# A nanobody against a bacterial YncE family protein

The target is a bacterial YncE family protein: MLLAFMPVATAQAKVDWEVSSAVQLDETPIDIAQTQGGDLTFLLTDEAKVVIYSAAGKIVGTIPVDPSVTDIAVSAKGEQLYLINSKRKTLQTVDINFIVEINAGDSPFLGPAGAKVVLAVFSDFQ

The starting nanobody, numbered sequentially along its chain: EVQLVESGGGLVQAGGSLRLSCVASGIIVADYSLAWYRQPPGNERDWVATIYEDDIQYADSVKGRFTVSRDNAKNTLYLQMNSLEPEDTATYYCWDYWDMIWGQGTLVTVSS

The predicted pose of the binder on its target:
């Protein structure tokens, strides 16, 4: 009597991956944070700033930060930026409003004026 | 209210020197993390230097040429700029990291 051994197929979760993008930066990146949904990306650099990128990779704004800031985090909508300064033992919360400036540089006869996004920063801690 | 007022900008020949001042009110300069930034024509504001207590940090482009100092009796921050180059042409700003406040800026023009 021949016994056939049938292998048992088991379904396992699998991770598959590929590179979607790679960028050479002009400044040393220190830390990164992203909003829920990926609308905005915040990049802490060694030039004492946080650069805010749109999903398309366009710079939305910059925030000057103490060069001793070591880590950042952002709220789900990007309306709060958390700055951790390990050397100075501080946590600073920066409130961010995303402002659309209506710029009337062109004649109304030629069409609507362009919109400009301007980052306004508010501090809520000492 | 916190206020920062820069002064001392002007026209200077390449290789020359200039000292900028930032007079503060509403804060005590000795107790704050303060910085110099600069905005070249048509460009973004770039970090120049930061001072907090005895910790002073400089951007690589200005190390050895620029010196930050303060006079606590006058509540004033200084930027001594030596060996100036045309690329140093910019509006220079004083910055308060804690209150997130800029000064009005002072223009430095370095001619060839």
């Amino acid at each position: 009597m021949l016994l056939a051994f049938m292998p048992v197929a088991t379904a396992q979760a699998k991770v598959d991956w590929e590179v979607s993008s790679a960028v050479q930066l002009d400044e040393t990146p220190i830390d990164i944070a992203q909003t829920q949904g990926g609308d905005l990306t915040f990049l802490l650099t060694d030039e004492a700033k946080v650069v805010i990128y749109s999903a398309a990779g366009k710079i939305v704004g910059t925030i000057p930060v103490d060069p001793s800031v070591t880590d950042i985090a952002v709220s789900a909508k990007g309306e709060q930026l958390y700055l951790i300064n390990s050397k100075r033992k501080t946590l600073q919360t920066v409130d961010i409003n995303f402002i659309v400036e209506i710029n009337a540089g062109d004649s109304p006869f030629l069409g609507p004026a362009g919109a400009k996004v301007v980052l306004a920063v508010f501090s809520d801690f000492q | 209210e916190v206020q920062l007022v820069e002064s001392g900008g002007g026209l200077v020949q390449a290789g020359g020197s200039l000292r900028l001042s930032c007079v503060a009110s509403g804060i005590i300069v000795a107790d704050y993390s303060l910085a110099w930034y600069r905005q070249p024509p048509g460009n973004e504001r770039d970090w120049v230097a930061t001072i907090y207590e005895d910790d002073i940090q400089y951007a690589d482009s200005v190390k050895g040429r620029f010196t930050v100092s303060r006079d606590n009796a006058k509540n004033t921050l200084y930027l001594q700029m030596n060996s100036l180059e045309p690329e140093d042409t910019a509006t220079y700003y004083c910055w308060d990291y804690w209150d997130m406040i800029w000064g009005q800026g002072t223009l430095v023009t370095v001619s060839s």

All structures and binding effects here are computed, not measured in a laboratory.

## The CDR loops and the target's D66 and R88

The first trial mutates the nanobody from S to D at position 33 (CDR1) and W to Y at position 98 (CDR3). Predicted affinity falls sharply, and no reliable complex emerges. S33 hydrogen-bonds to the target's D66 and R88, so an aspartate may be repelled by D66. The smaller ring at 98 could also matter, since W98 rests against the target's Q92 and F125.

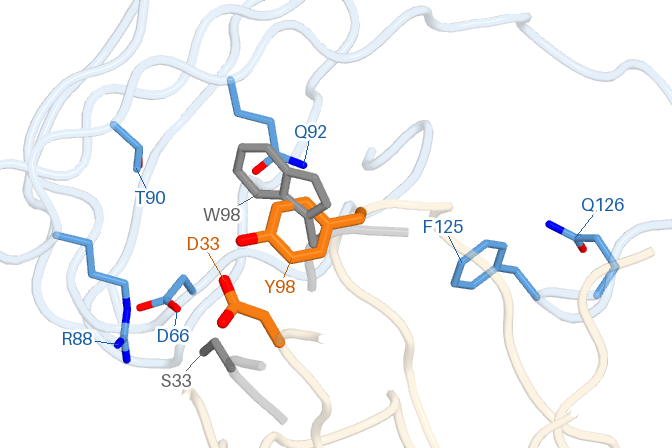
W to Y at 98 and S to D at 33 near target D66, R88, Q92 and F125, with old side chains gray, new ones orange and target residues blue. Each close-up shows one of several predicted models, with close polar atoms joined by dashes; the text counts only contacts that most of the models share.

Trial 2 makes two CDR2 mutations, D to E at position 55 and A to F at position 59. Together they push predicted binding upward. D55 only grazes the target's S68, whereas the longer glutamate reaches a salt bridge with target K87. F59 lies against target E47, which alanine hardly reached. These gains apparently outweigh the loss of two contacts, from binder W98 to target S123 and binder M100 to target V121. Both mutations enter the running best.

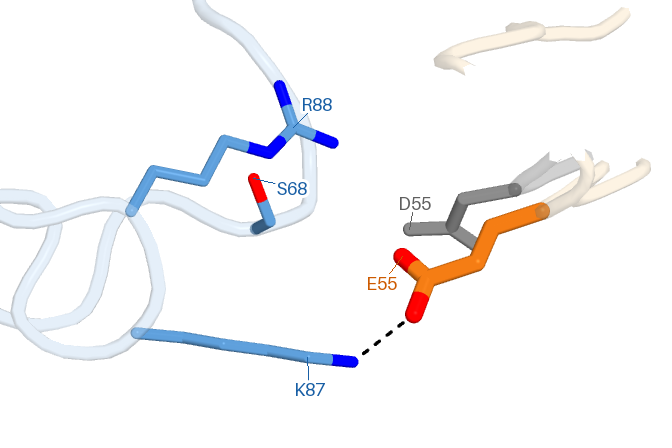
D to E at 55, with target S68, K87 and R88.

## The surface over the target's P64 and P67

Trial 3 combines T to V at position 50, Q to W at position 57 and W to R at position 95. The prediction flags a large affinity loss, with no dependable binding mode. The binder's T50 and Q57 sit against target P67, and its W95 covers target P64. Proline rings suit aromatic partners, so a charged arginine at 95 is a plausible culprit, though tryptophan could also crowd position 57.

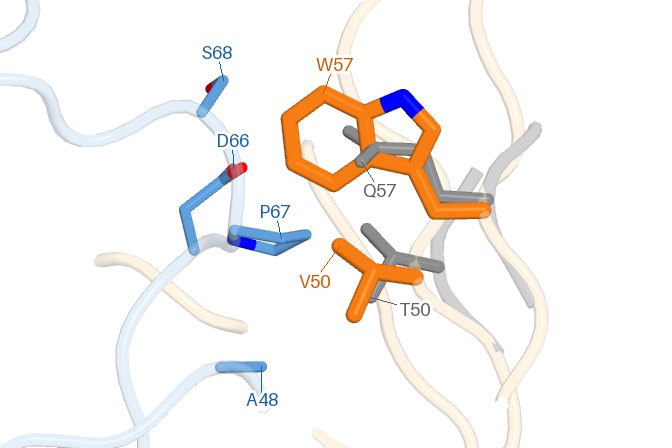
Q to W at 57 and T to V at 50, overlaid on the earlier pose, with target A48, D66, P67 and S68.

Trial 4 tries S to D at position 33, Y to N at position 52 and Y to Q at position 97. Modelled affinity is greatly reduced, and the placement becomes uncertain. Besides the possible charge conflict at 33, two rings disappear: Y52 in CDR2, which leans on target R88, and Y97 in CDR3, which spans target P64 through P67.

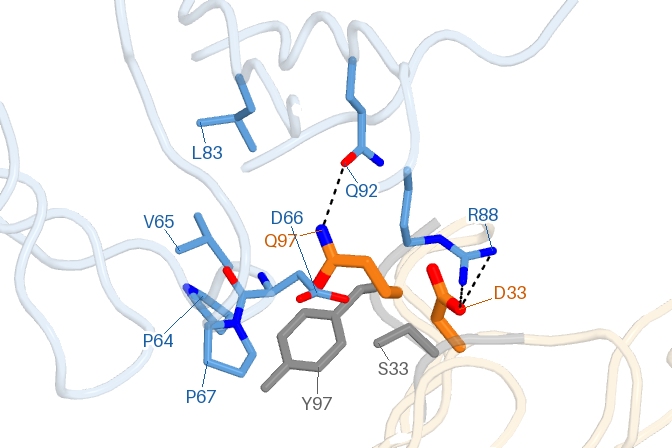
Y to Q at 97 and S to D at 33, with target P64 through P67, R88 and Q92.

## CDR2 against the target's R88 and E47

Trial 5 takes Y to H at position 52 and F back to A at position 59. This pushes expected binding downward. H52 still lies against target R88 and adds a hydrogen bond to it, but A59 gives up nearly all contact with target E47. That suggests the phenylalanine is useful, although histidine may also be a poorer partner for arginine than tyrosine is.

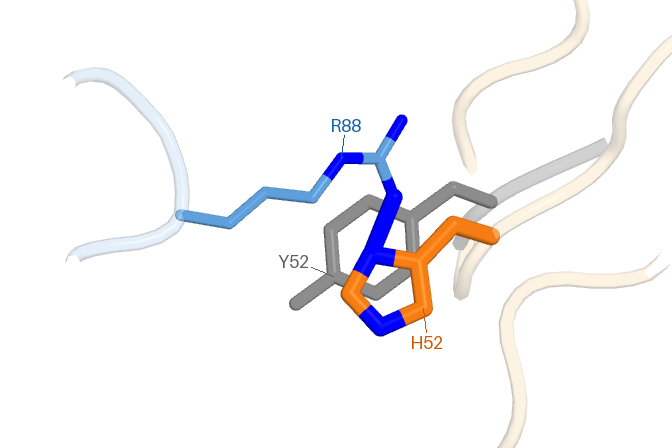
Y to H at 52, with target R88.

Trial 6 brings F to H at position 59, Y to F at position 97 and M to K at position 100. The calculation signals a steep loss of affinity and yields no trustworthy complex. In the running best, M100 in CDR3 touches target V94, a hydrophobic partner ill suited to lysine. The other mutations make the ring over target E47 more polar and remove the hydroxyl at 97, so the cause stays open.

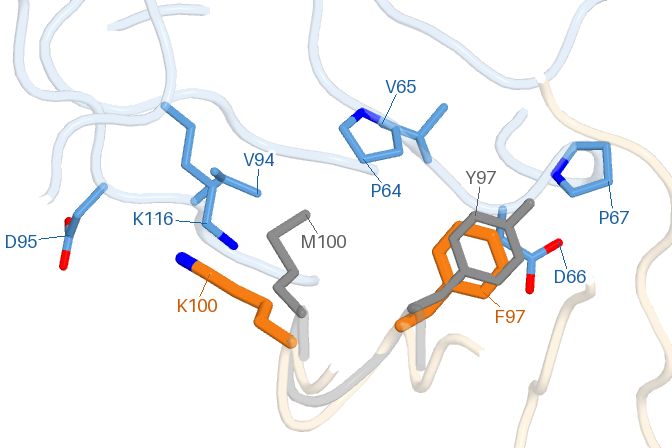
Y to F at 97 and M to K at 100, with target P64 through P67, V94, D95 and K116.

## The target's P64 to S68 stretch and its neighbours

Trial 7 pairs S to M at position 33 with Q to E at position 57. Computed affinity drops a long way, leaving no credible docking. Methionine cannot reproduce serine's hydrogen bonds to target D66 and R88, and it needs more room. Glutamate keeps glutamine's shape over target P67 but brings negative charge toward an already acidic loop.

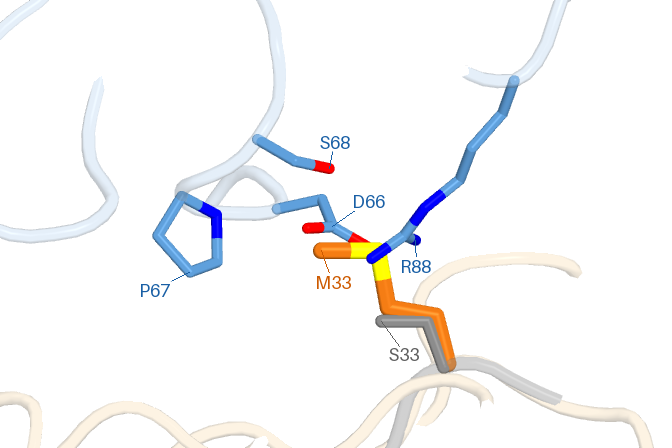
S to M at 33, overlaid on the earlier pose, with target D66, P67, S68 and R88.

Trial 8 makes S to N at position 33, Y to F at position 52 and Y to H at position 97. The set moves predicted binding down. N33 keeps the hydrogen bond to target D66 but not the one to R88, while F52 still leans on R88. H97 hydrogen-bonds to the D66 backbone but loses tyrosine's contact with target P64 and P67. Binder Q57 also gains a bond to target S68, yet the new bonds apparently do not make up the difference.

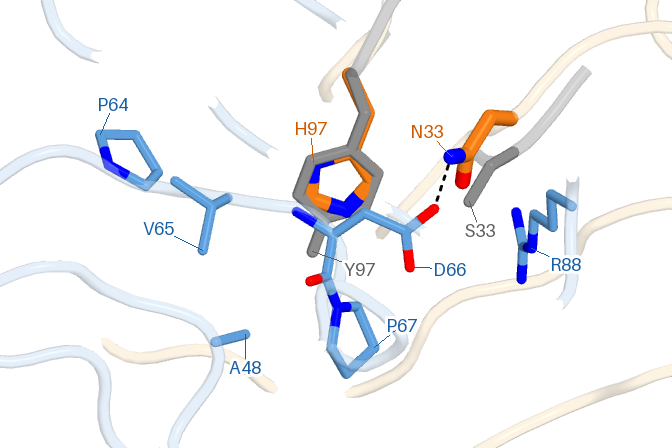
Y to H at 97 and S to N at 33, with target P64 through P67 and R88.

Trial 9 tests Y to K at position 52 and Y to P at position 97. The warning here is a major predicted affinity loss, with no settled pose. Lysine puts a positive charge where tyrosine met target R88. Proline constrains CDR3 and lacks an amide hydrogen, which could disturb the backbone hydrogen bond between position 97 and target Q92.

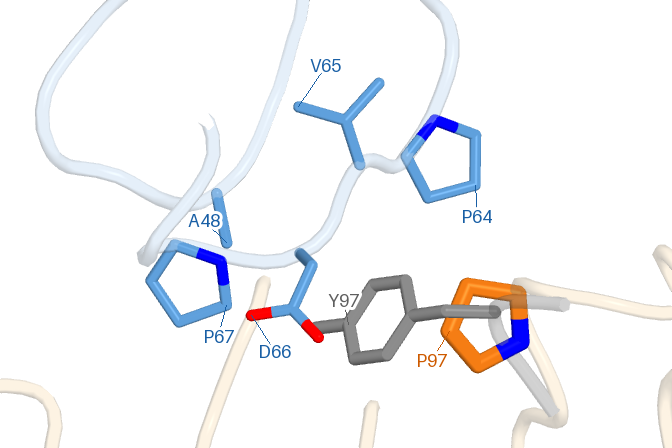
Y to P at 97, overlaid on the earlier pose, with target A48 and P64 through P67.

Trial 10 introduces S to R at position 33, F to M at position 59 and Y to R at position 97. Expected affinity is much lower, and the complex cannot be placed reliably. Arginine might seem a natural partner for target D66, but two of them add considerable length and charge near target R88. Methionine also removes the flat face against target E47.

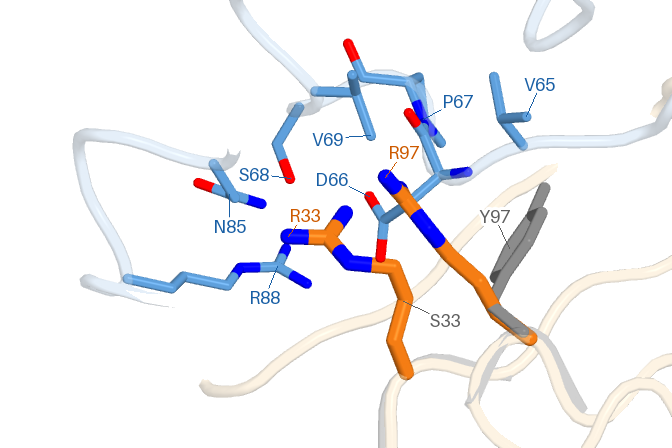
Y to R at 97 and S to R at 33, overlaid on the earlier pose, with target D66, P67, N85 and R88.

Trial 11 changes Q to Y at position 57 and Y to L at position 97. These drive modelled binding far down, with no convincing complex. Tyrosine may be too bulky where glutamine meets target P67, and leucine offers the target's P64 to P67 stretch neither a ring nor a polar group.

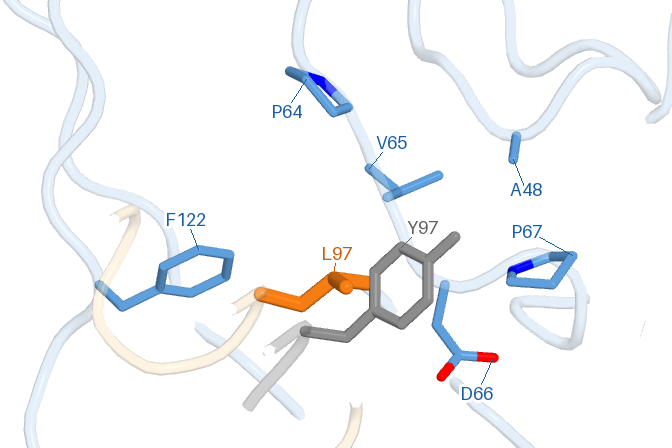
Y to L at 97, with target A48, P64 through P67 and F122.

Trial 12 makes T to I at position 50 and M to L at position 100. The prediction points to a severe affinity loss and leaves the pose unresolved. The old contacts, T50 on target P67 and M100 on target V94, do not explain this, since both new side chains should suit nonpolar partners. Shape or the lost threonine hydroxyl may matter.

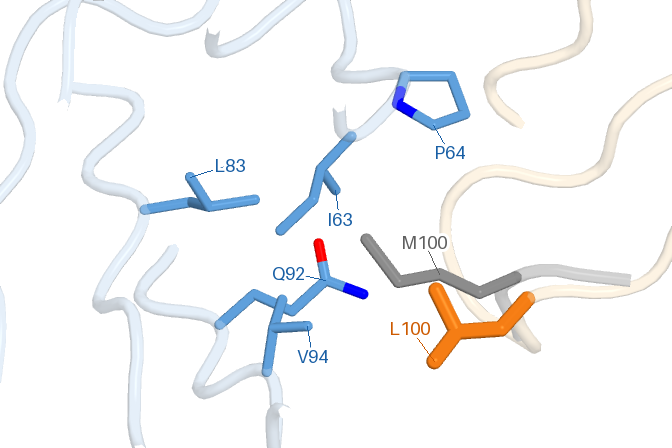
M to L at 100, overlaid on the earlier pose, with target I63, P64, L83, Q92 and V94.

Trial 13 combines S to V at position 33, Y to S at position 52 and Y to I at position 97. Predicted affinity is heavily reduced, and no clear binding mode remains. Valine cannot hydrogen-bond to target D66 through its side chain, serine is probably too short to cover target R88, and isoleucine puts another purely nonpolar group beside D66.

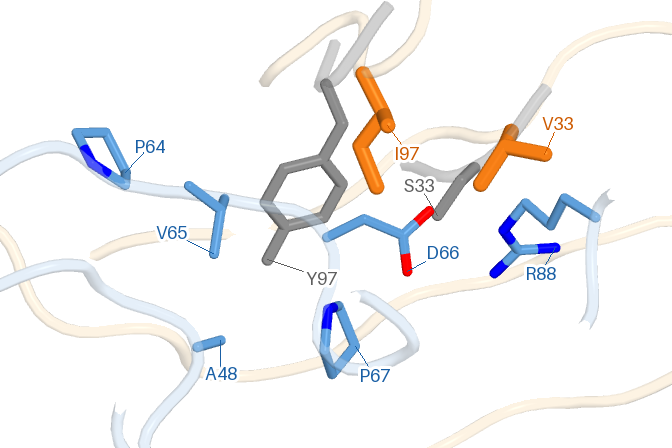
Y to I at 97 and S to V at 33, with target P64 through P67 and R88.

Trial 14 uses F to N at position 59 and Y to L at position 97. The pair sends computed binding steeply downward, without a dependable pose. Asparagine gives up the broad surface against target E47. Leucine at 97 has now fared badly alongside two different mutations, which makes it suspect without isolating it.

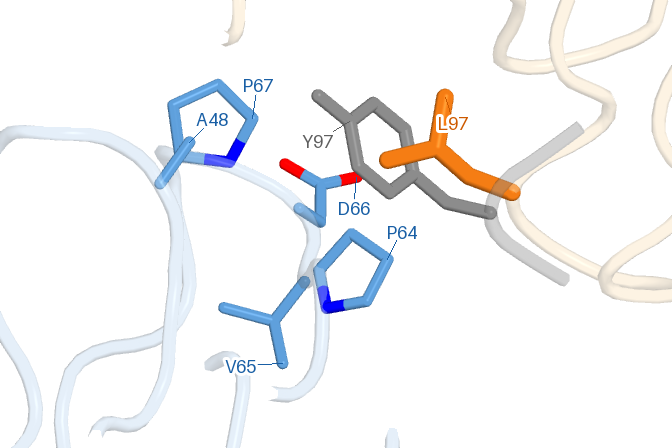
Y to L at 97, with target A48 and P64 through P67.

Trial 15 makes Q to S at position 57 and Y to N at position 97. The prediction flags an affinity gain. N97 gives up tyrosine's spread over target P64, V65 and P67, but it nestles against D66, hydrogen-bonds to that residue's backbone and keeps its own backbone bond to target Q92. S57 scarcely reaches P67, so asparagine is the likelier source of the gain. Histidine made a similar bond in a weaker design, so compact size or the accompanying mutations probably matter too. Both mutations join the running best.

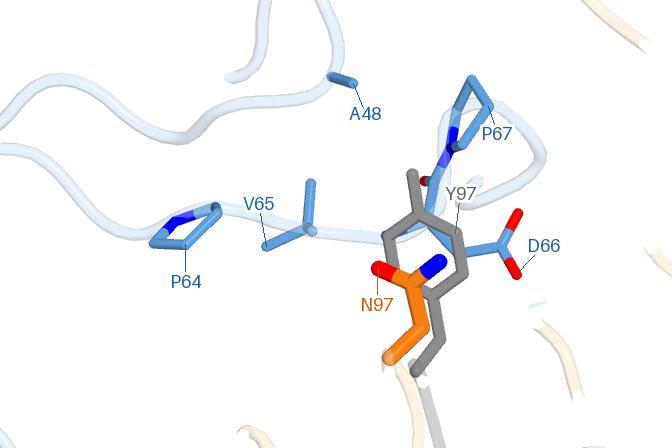
Y to N at 97, with target A48 and P64 through P67.

Trial 16 takes I to L at position 56, S back to Q at position 57 and D to N at position 99. Modelled affinity improves. Q57 recovers its contact with target P67, and binder M100 gains one with target F122. Positions 56 and 99 have no consistent target contact before or after, so any effect is probably indirect, perhaps through loop shape or less negative charge. All three are carried forward.

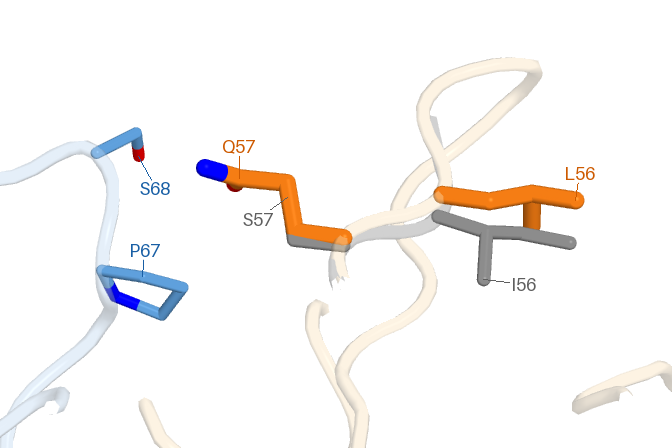
S to Q at 57 and I to L at 56, with target P67 and S68.

Trial 17 tries S to D at position 33, Y to I at position 52 and F to W at position 59. This pulls expected binding sharply down, and the placement is unreliable. Aspartate again replaces the serine bonded to target D66, isoleucine removes the ring against target R88, and tryptophan may overfill the space beside target E47.

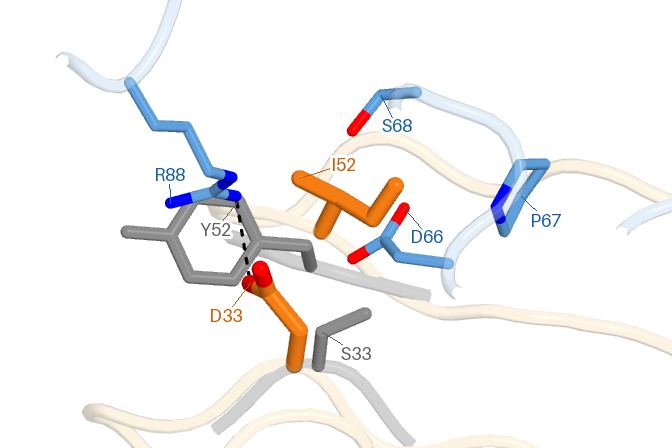
Y to I at 52 and S to D at 33, with target D66, P67, S68 and R88.

## What this target wants from a binder

The best design comes from trial 16 and is predicted to bind far better than the start, with a confidently modelled interface. It differs by E55, L56, F59, N97 and N99: EVQLVESGGGLVQAGGSLRLSCVASGIIVADYSLAWYRQPPGNERDWVATIYEDELQYFDSVKGRFTVSRDNAKNTLYLQMNSLEPEDTATYYCWDNWNMIWGQGTLVTVSS

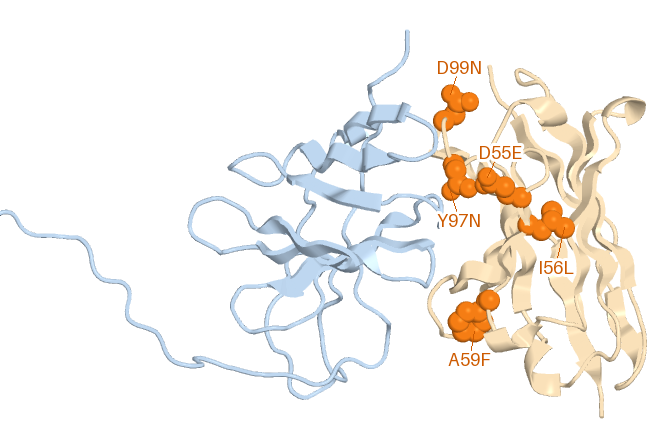
The final complex, with the target pale blue, the binder pale orange and side chains that differ from the start as orange spheres.

The predictions favor aromatic cover over the target's prolines: binder Y37, W95 and W102 on P64, and W47 on P67, helped by T50 and Q57. Beside target D66 they favor small, neutral hydrogen-bonding side chains, S33 and N97. In CDR2 they favor rings at 52 and 59, against target R88 and E47, and glutamate at 55, whose salt bridge is with R88 in the final model. In CDR3, the backbones of 97 and 98 bond to target Q92, while flexible, nonpolar M100 meets target V94 and F122.

The predictions argue against charged or hydrophobic replacements at 33, aliphatic residues or arginine at 97, large rings at 57, and losing the ring at 52 or 59. Every trial changed several positions at once, so these preferences remain inferences from combinations.